The target is an RPN1 N-terminal domain-containing protein from green plants (Viridiplantae).

Target sequence: MGDSELKKYLADVLSVLALTMSAEGERDSLKYRLEGSGGDIGSWGHEYVRNLAGEISQEYAKRQSEEVPIEDLMELVQQIVAFHMKHNAEPEAVDLLMEVEDLDLLIEHVDSTNFRRTCLYLTSSARYLPGPDDMFGPGYCLHDLYKI

Starting minibinder sequence: MSERERERYIAFLEGKIATAQAGAALASDRIALLRRRLRRGEGDPDELRRTIAEFQAIRADFRRIEAKLREKIRAA

This is the structural model for those sequences.
Amino acid sequence: MGDSELKKYLADVLSVLALTMSAEGERDSLKYRLEGSGGDIGSWGHEYVRNLAGEISQEYAKRQSEEVPIEDLMELVQQIVAFHMKHNAEPEAVDLLMEVEDLDLLIEHVDSTNFRRTCLYLTSSARYLPGPDDMFGPGYCLHDLYKI
Amino acid sequence: MSERERERYIAFLEGKIATAQAGAALASDRIALLRRRLRRGEGDPDELRRTIAEFQAIRADFRRIEAKLREKIRAA
């Protein structure tokens, strides 16, 4: 195992161990995940993914207030959203994308297996206020829901 | 918390301590290897020193987590 590979493996272990720790305001699992291998996020368990999403939302808010680049966070957001949309956790995916202010990314992960649940959640969500051009506006969602 | 729940929680934390100790040991083994290369003049010395510092920081993180886990056991 090379130096870079071992370093990333140990960072992955630290990211998982940090889940056990009280990490108020210190987003330790996220820190170590960004230093790690970038492997399949779902293999580390649903509780890990849920915790990581919460840490990302907090870090996003902090970086935006400080005008710090967020591209590494958004790459991880894509992975978490993909995981949620494949595992009947569409509300979690929608909530994360609303928190990071990029709900449009949802379209990349919508398919016939998750479209109905996604539209129902958006329709029922008090936080979602679609404009005329929004991909998941009330008319669009209702129309496509009944086609499938 | 019942006595059985407390015993299970302590066992869970002890498992995490063992993992943290294993991580620190892996970092220590790699540091020793890299220091040997540095002494022998093998490779780029600035890169070796940077990599050693990275593994030293990783080892410190594992030791910090171990210490926090031991505090949780004492409080249990």
């Amino acid at each position: 195992m090379g130096d870079s590979e071992l370093k990333k493996y140990l960072a992955d272990v630290l990211s998982v161990l940090a889940l056990t720790m009280s990490a108020e305001g210190e987003r330790d699992s996220l820190k170590y995940r960004l230093e790690g291998s970038g492997g399949d996020i779902g293999s580390w368990g649903h509780e890990y993914v849920r915790n990581l999403a919460g840490e990302i939302s907090q870090e996003y808010a902090k970086r935006q207030s400080e005008e710090v680049p967020i591209e590494d966070l958004m790459e991880l957001v894509q992975q978490i959203v993909a995981f949620h949309m494949k595992h009947n956790a569409e509300p979690e995916a929608v909530d994360l994308l609303m928190e990071v202010e990029d709900l449009d990314l949802l379209i990349e992960h919508v398919d016939s297996t998750n479209f109905r649940r996604t539209c129902l959640y958006l329709t029922s969500s008090a936080r979602y206020l679609p404009g005329p051009d929004d991909m998941f506006g009330p008319g669009y969602c209702l129309h496509d829901l009944y086609k499938i | 918390m019942s006595e059985r729940e407390r015993e299970r929680y302590i066992a869970f934390l002890e498992g995490k301590i063992a993992t943290a100790q294993a991580g620190a040991a892996l970092a220590s083994d790699r540091i020793a290897l890299l220091r040997r290369r540095l002494r022998r003049g093998e490779g780029d010395p600035d890169e070796l020193r940077r990599t050693i510092a990275e593994f030293q920081a990783i080892r410190a993180d594992f030791r910090r987590i171990e210490a926090k886990l031991r505090e949780k056991i004492r409080a249990a």

All structures and binding outcomes here are computed predictions, not measurements.

Problem: The starting design is the first template, the best design so far, on which variants are built. What follows from mutating its A to G at position 27 and F to L at position 62? A27 grazes target L10, while F62 lies against target L10, V13, L14 and L17.

Solution: Predicted affinity is about the same, so the template stays. G27 still grazes L10, L62 keeps only L14, and binder L26 loses L10. The contacts do not explain why these losses are tolerated.

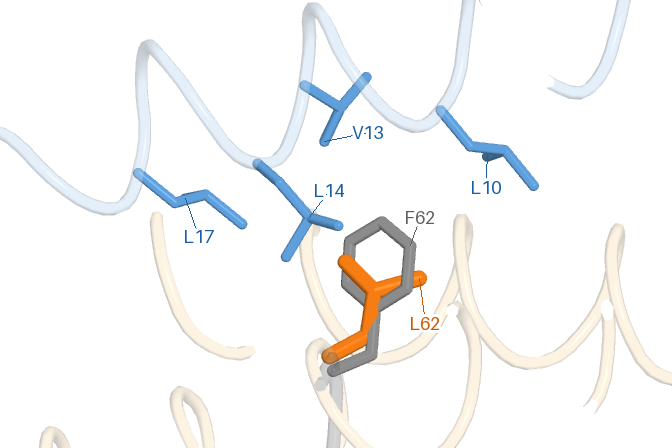
F to L at position 62 near target L10, V13, L14 and L17, with the old side chain gray, the new one orange and target residues blue. Only one of the repeated predictions is pictured each time, with dashes for its possible hydrogen bonds; a bond that most other predictions lack is treated as absent in the text.

Problem: Binder T19 touches target L17, and binder I58 touches target K7 and L10. What about T to F at position 19 with I to D at position 58?

Solution: The pair is expected to make little difference. F19 hardly reaches L17. D58 gives up L10 and forms a salt bridge with K7 as binder E54 loses its own, so one charge pair seems to replace another.

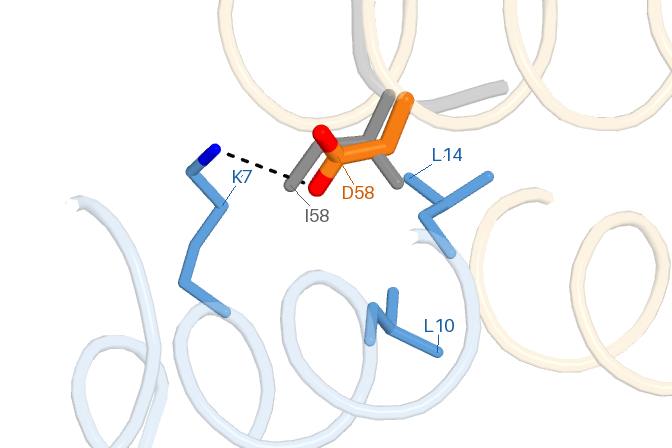
I to D at position 58, with target K7, L10 and L14.

Problem: Binder D61 touches target L14 and hydrogen-bonds to target Y32, beside the hydrophobic contacts of F62. How does D to K at position 61 fare with F to H at position 62?

Solution: Predicted affinity is far lower, and the complex cannot be modelled reliably. Reversing a charge and placing a polar ring among leucines could each be responsible.

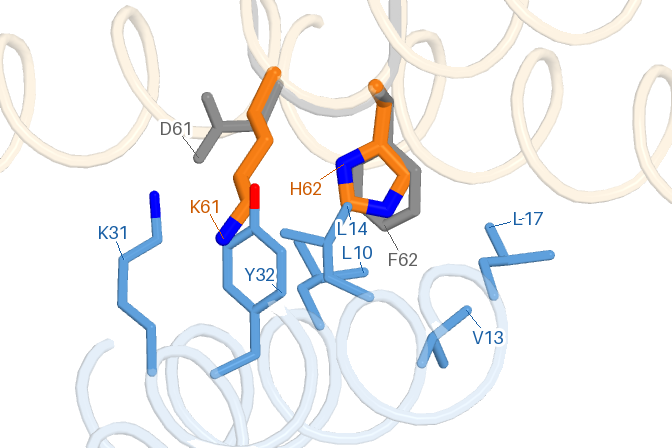
The mutations to K61 and H62, overlaid on the template's pose, with target L10, V13, L14, L17, K31 and Y32.

Problem: Binder R30 hydrogen-bonds to the target's M1 backbone, pairs with D3 and touches L6. Binder E54 pairs with target K7. What comes of R to Q at position 30 and E to R at position 54?

Solution: Predicted affinity holds steady. Q30 hydrogen-bonds to D3 and keeps L6, while R54 only brushes K7. Both salt bridges disappear, suggesting that neither is essential.

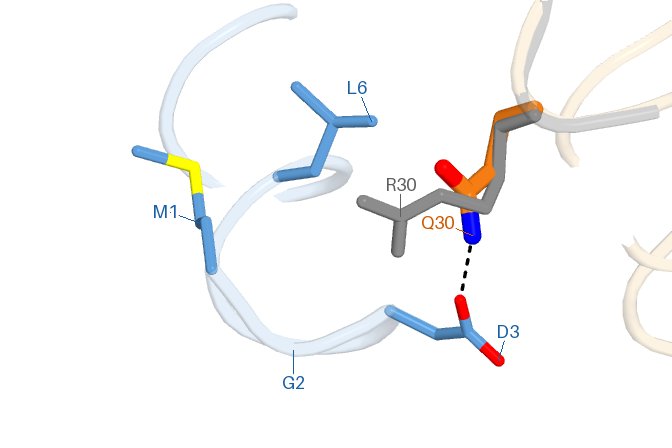
R to Q at position 30, with target M1, G2, D3 and L6.

Problem: Binder K16 rests against target L17. Does K to R at position 16 matter?

Solution: It is expected neither to help nor to hurt. R16 keeps L17, probably because both side chains are long and positive, and binder L69 gains target T20.

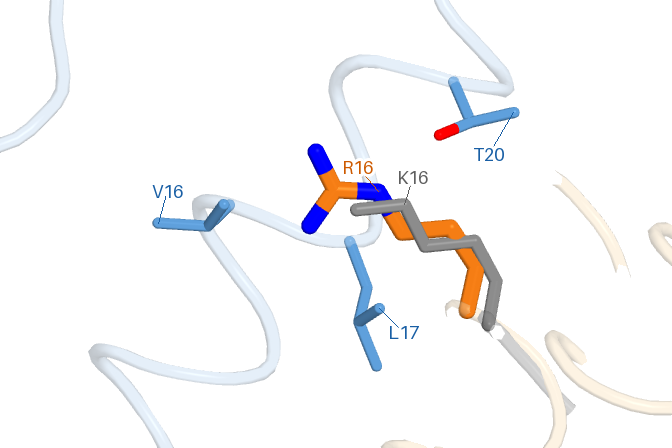
K to R at position 16, with target V16, L17 and T20.

Problem: Binder L69 contacts target M21, while binder R70 has no lasting partner on the target. What happens with L to F at position 69 and R to H at position 70?

Solution: Predicted affinity hardly moves. F69 spreads across L17, T20 and M21, and H70 makes no stable contact. Wider contact evidently does not guarantee a gain.

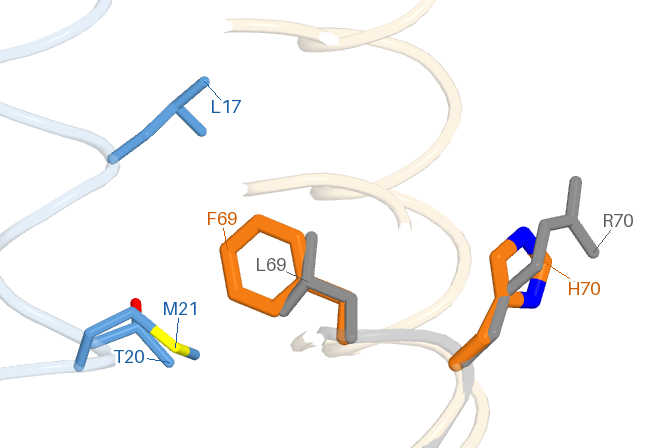
The mutations to F69 and H70, with target L17, T20 and M21.

Problem: Binder F55, in the second helix, sits against target D3, L6, K7 and L10. What does F to P at position 55 do?

Solution: This mutation is expected to reduce affinity and is dropped. P55 holds none of those contacts, and binder R30 loses its bond to target M1, although binder L69 gains target T20. Proline likely leaves a gap and may distort the helix.

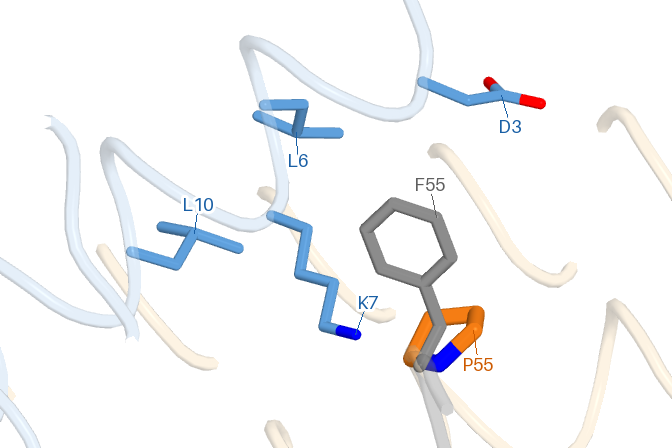
F to P at position 55, with target D3, L6, K7 and L10.

Problem: Binder G23, in the first helix, only just reaches target L10. What is the effect of G to A at position 23?

Solution: Predicted affinity is essentially unchanged. A23 skims L10 and V13, and one methyl group is probably too little to pack firmly.

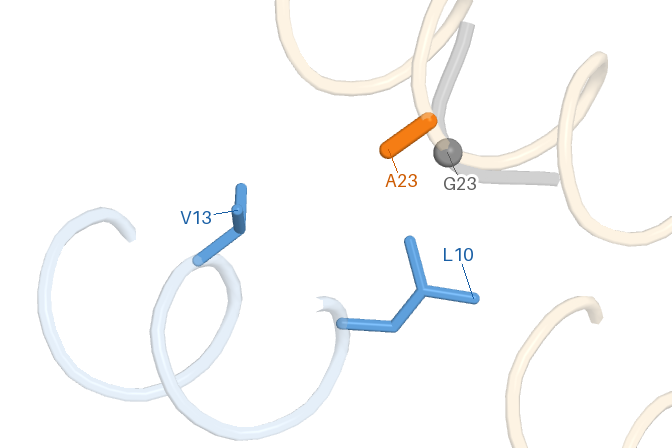
G to A at position 23, with target L10 and V13.

Problem: Binder L26 touches target L10, and R30 engages target M1, D3 and L6. How do L to M at position 26 and R to W at position 30 compare?

Solution: Predicted affinity stays level. M26 adds Y9, W30 lies against G2, D3 and L6 with a hydrogen bond to D3, and binder K16 gains target T20. The added packing may just offset the lost salt bridge.

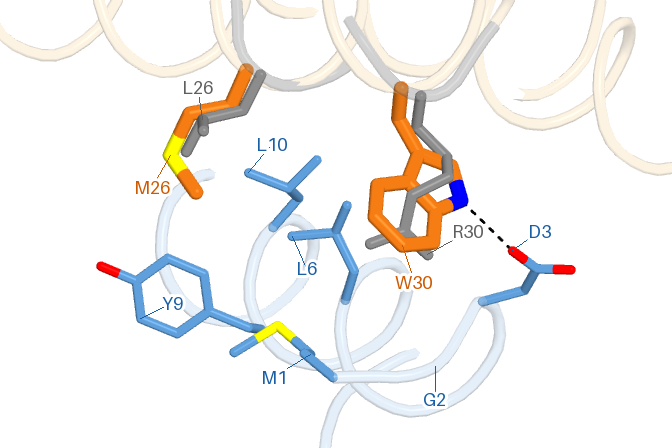
The mutations to M26 and W30, with target M1, G2, D3, L6, Y9 and L10.

Problem: Binder T51 sits against target D3. What about T to I at position 51?

Solution: No appreciable change in affinity is expected. I51 still touches D3, and binder L69 gains target T20. A charged aspartate presumably offers little to a more hydrophobic neighbor.

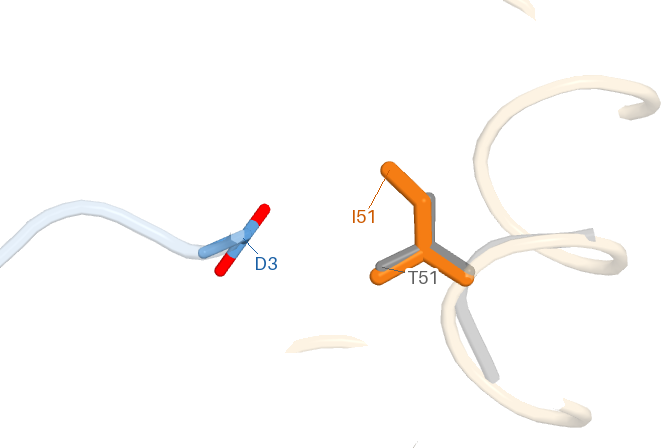
T to I at position 51, with target D3.

Problem: Binder G23 grazes target L10, and binder L69 meets target M21. What results from G to M at position 23 with L to F at position 69?

Solution: Predicted affinity increases, and this variant becomes the template. M23 reaches Y9, L10 and V13, and F69 covers L17, T20 and M21, though binder L26 loses L10. Since F69 was neutral alongside H70, methionine filling the space over this hydrophobic surface is a plausible cause, but neither mutation is tested alone.

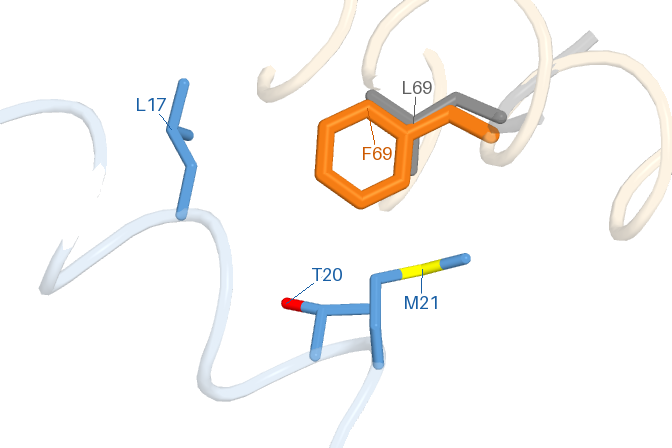
L to F at position 69, with target L17, T20 and M21.

Problem: Binder M23 now contacts target Y9, L10 and V13, while binder K68 touches target M21 and pairs with target E26. What follows from M to K at position 23 and K to Q at position 68?

Solution: The pair is expected to hurt, so the template stands. K23 keeps all three neighbors and hydrogen-bonds to Y9, while Q68 keeps M21 but loses the salt bridge. That loss, or a charge beside hydrophobic residues, may explain the decline.

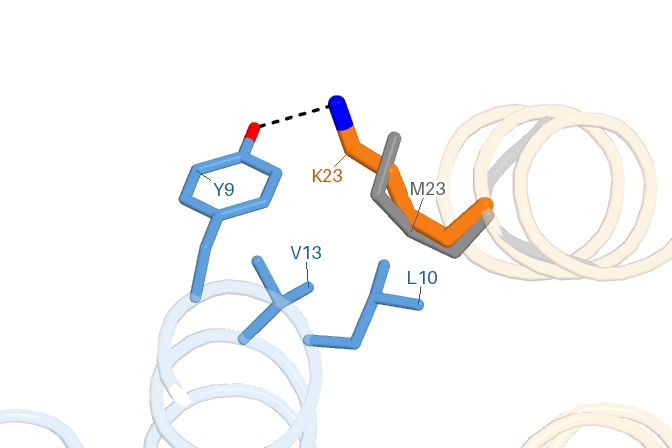
M to K at position 23, with target Y9, L10 and V13.

Problem: Binder I65 lies against target L17, A18 and M21. How does I to W at position 65 fare?

Solution: Predicted affinity is higher, and W65 joins M23 and F69 in the template. It contacts A18, M21, D28 and Y32, hydrogen-bonding to Y32, and binder K16 gains a bond to the target's L17 backbone. Binder K68 loses both its partners and F69 loses target T20. The indole ring probably suits this site by combining broad packing with a hydrogen-bond donor.

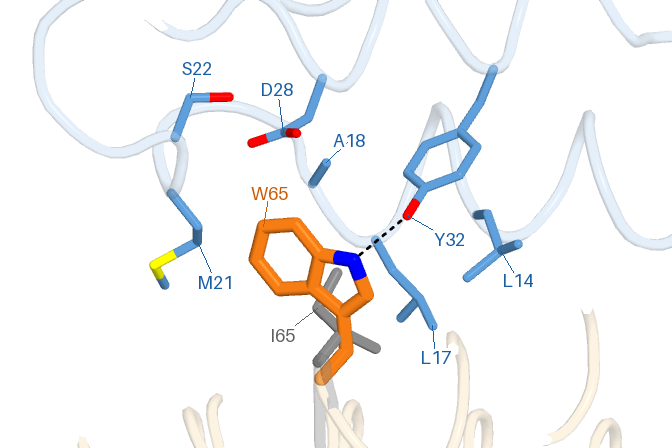
I to W at position 65, with target L14, L17, A18, M21, S22, D28 and Y32.

Problem: Binder Q21 has no persistent contact with the target. Does Q to N at position 21 change anything?

Solution: Predicted affinity remains much as it was. N21 also stays clear of the target, which likely explains the result.

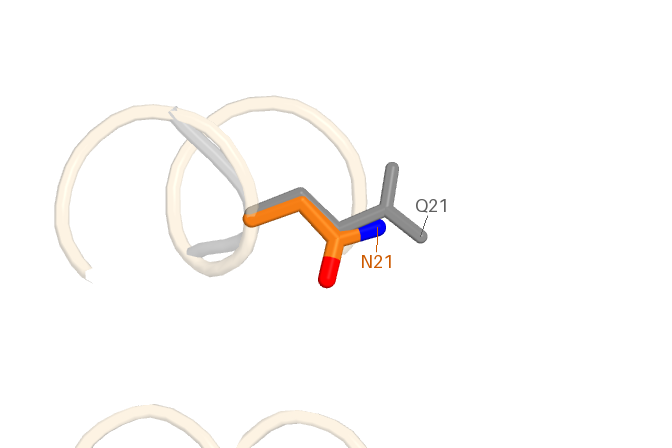
Q to N at position 21, with no target residue near enough to draw.

Problem: In this template, M23 touches target L10 and V13, and R30 engages target M1, D3 and L6. What comes of M to I at position 23 and R to H at position 30?

Solution: Predicted affinity decreases, and the variant is set aside. I23 keeps only V13, while H30 hydrogen-bonds to D3 and touches L6. The binder also loses the E54 salt bridge to target K7 and the D61 bond to target Y32. Earlier variants tolerated replacing R30, so isoleucine's shorter reach is a suspect, though unproven.

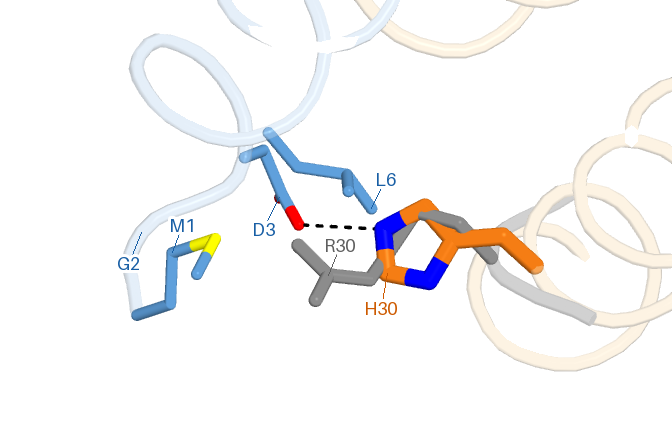
R to H at position 30, with target M1, G2, D3 and L6.

Problem: Binder K16 touches target L17 and M21 and bonds to the L17 backbone. Binder D61 touches target L14 and bonds to Y32. What about K to F at position 16 with D to M at position 61?

Solution: These mutations are expected to reduce affinity and are not kept. F16 touches L17 and T20, and M61 only L14. Binder F12 and F69 gain target T20, and binder K72 pairs with target E24, but this apparently cannot offset two lost hydrogen bonds.

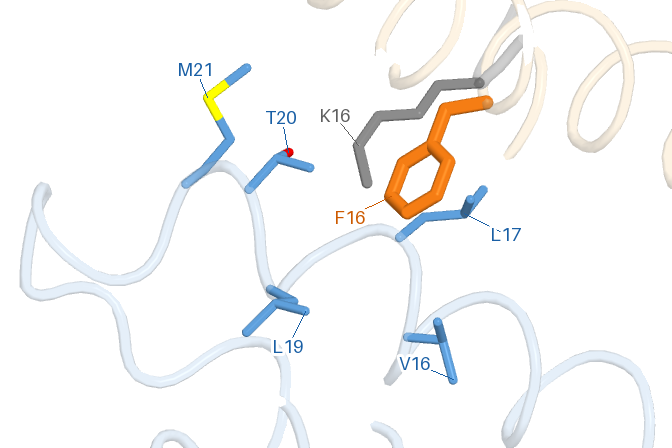
K to F at position 16, with target V16, L17, L19, T20 and M21.

Problem: Binder R30 meets target M1, D3 and L6, and F62 covers target L10, V13, L14 and L17. What happens with R to L at position 30 and F to W at position 62?

Solution: Predicted affinity decreases sharply, and no dependable binding pose emerges. Tryptophan may be too bulky here, although L30 also removes the polar contact with D3 that every earlier replacement kept.

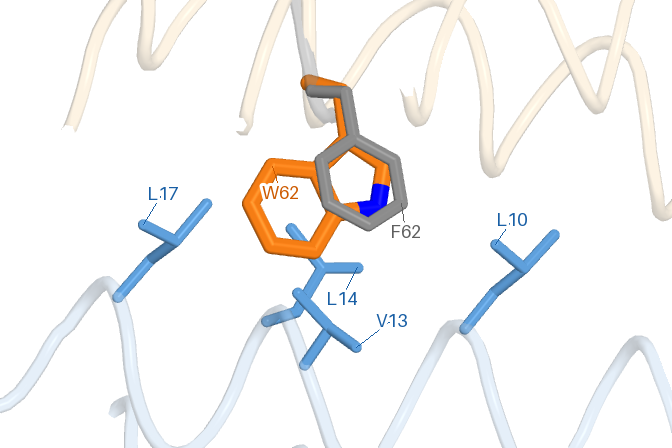
F to W at position 62, overlaid on the template's pose, with target L10, V13, L14 and L17.

Problem: Binder A20 brushes target L17, one of F62's four partners. How does A to Q at position 20 fare with F to L at position 62?

Solution: Predicted affinity is much lower. Q20 still only brushes L17, L62 keeps just L14, and binder K16 loses its backbone bond, though binder K68 and F69 regain target M21 and T20, respectively. The first variant tolerated L62, so the cost may come from Q20 or depend on the newer template.

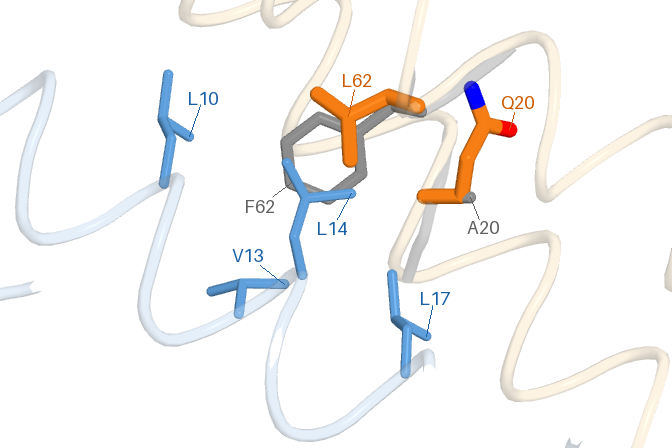
The mutations to Q20 and L62, with target L10, V13, L14 and L17.

Problem: Binder A27 skims target L10, which F62 covers along with V13, L14 and L17. What results from A to K at position 27 and F to S at position 62?

Solution: The pair is expected to hurt greatly, leaving no trustworthy pose. Serine probably leaves the hydrophobic patch uncovered, and lysine may crowd L10, but their effects cannot be separated.

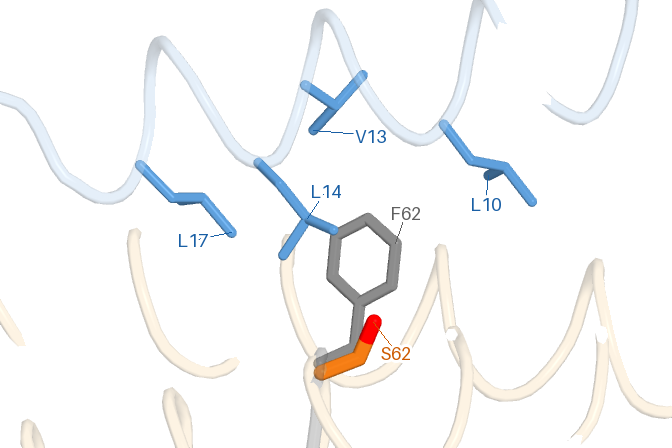
F to S at position 62, overlaid on the template's pose, with target L10, V13, L14 and L17.

The best design carries G to M at position 23, I to W at position 65 and L to F at position 69. Its predicted affinity is far higher than the starting design's, and its interface is modelled with confidence.

Final sequence: MSERERERYIAFLEGKIATAQAMAALASDRIALLRRRLRRGEGDPDELRRTIAEFQAIRADFRRWEAKFREKIRAA

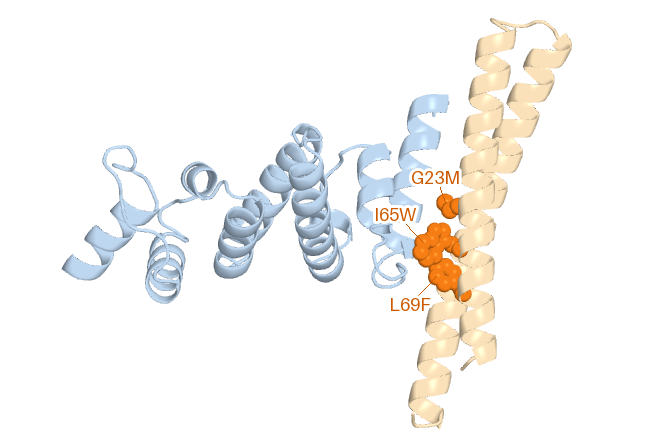
The final complex, with the target pale blue, the binder pale orange and side chains that differ from the start as orange spheres.

The predictions favor a binder that covers the target's hydrophobic stretch of L6, L10, V13, L14, L17 and M21. They support phenylalanine at binder positions 55 and 62, a long nonpolar methionine at 23 together with phenylalanine at 69, and tryptophan at 65 reaching target Y32. Binder K16 and D61 appear worth keeping for their hydrogen bonds to the target's L17 backbone and Y32, while the salt bridges from binder positions 30 and 54 seem more negotiable.

The predictions argue against proline at 55 and, with less certainty because the mutations came in pairs, against lysine or isoleucine at 23 and hydrophobic replacements at 16 and 61. Replacing F62 looks especially risky: all but one of the variants that do so have much lower predicted affinity, though each carries a second mutation.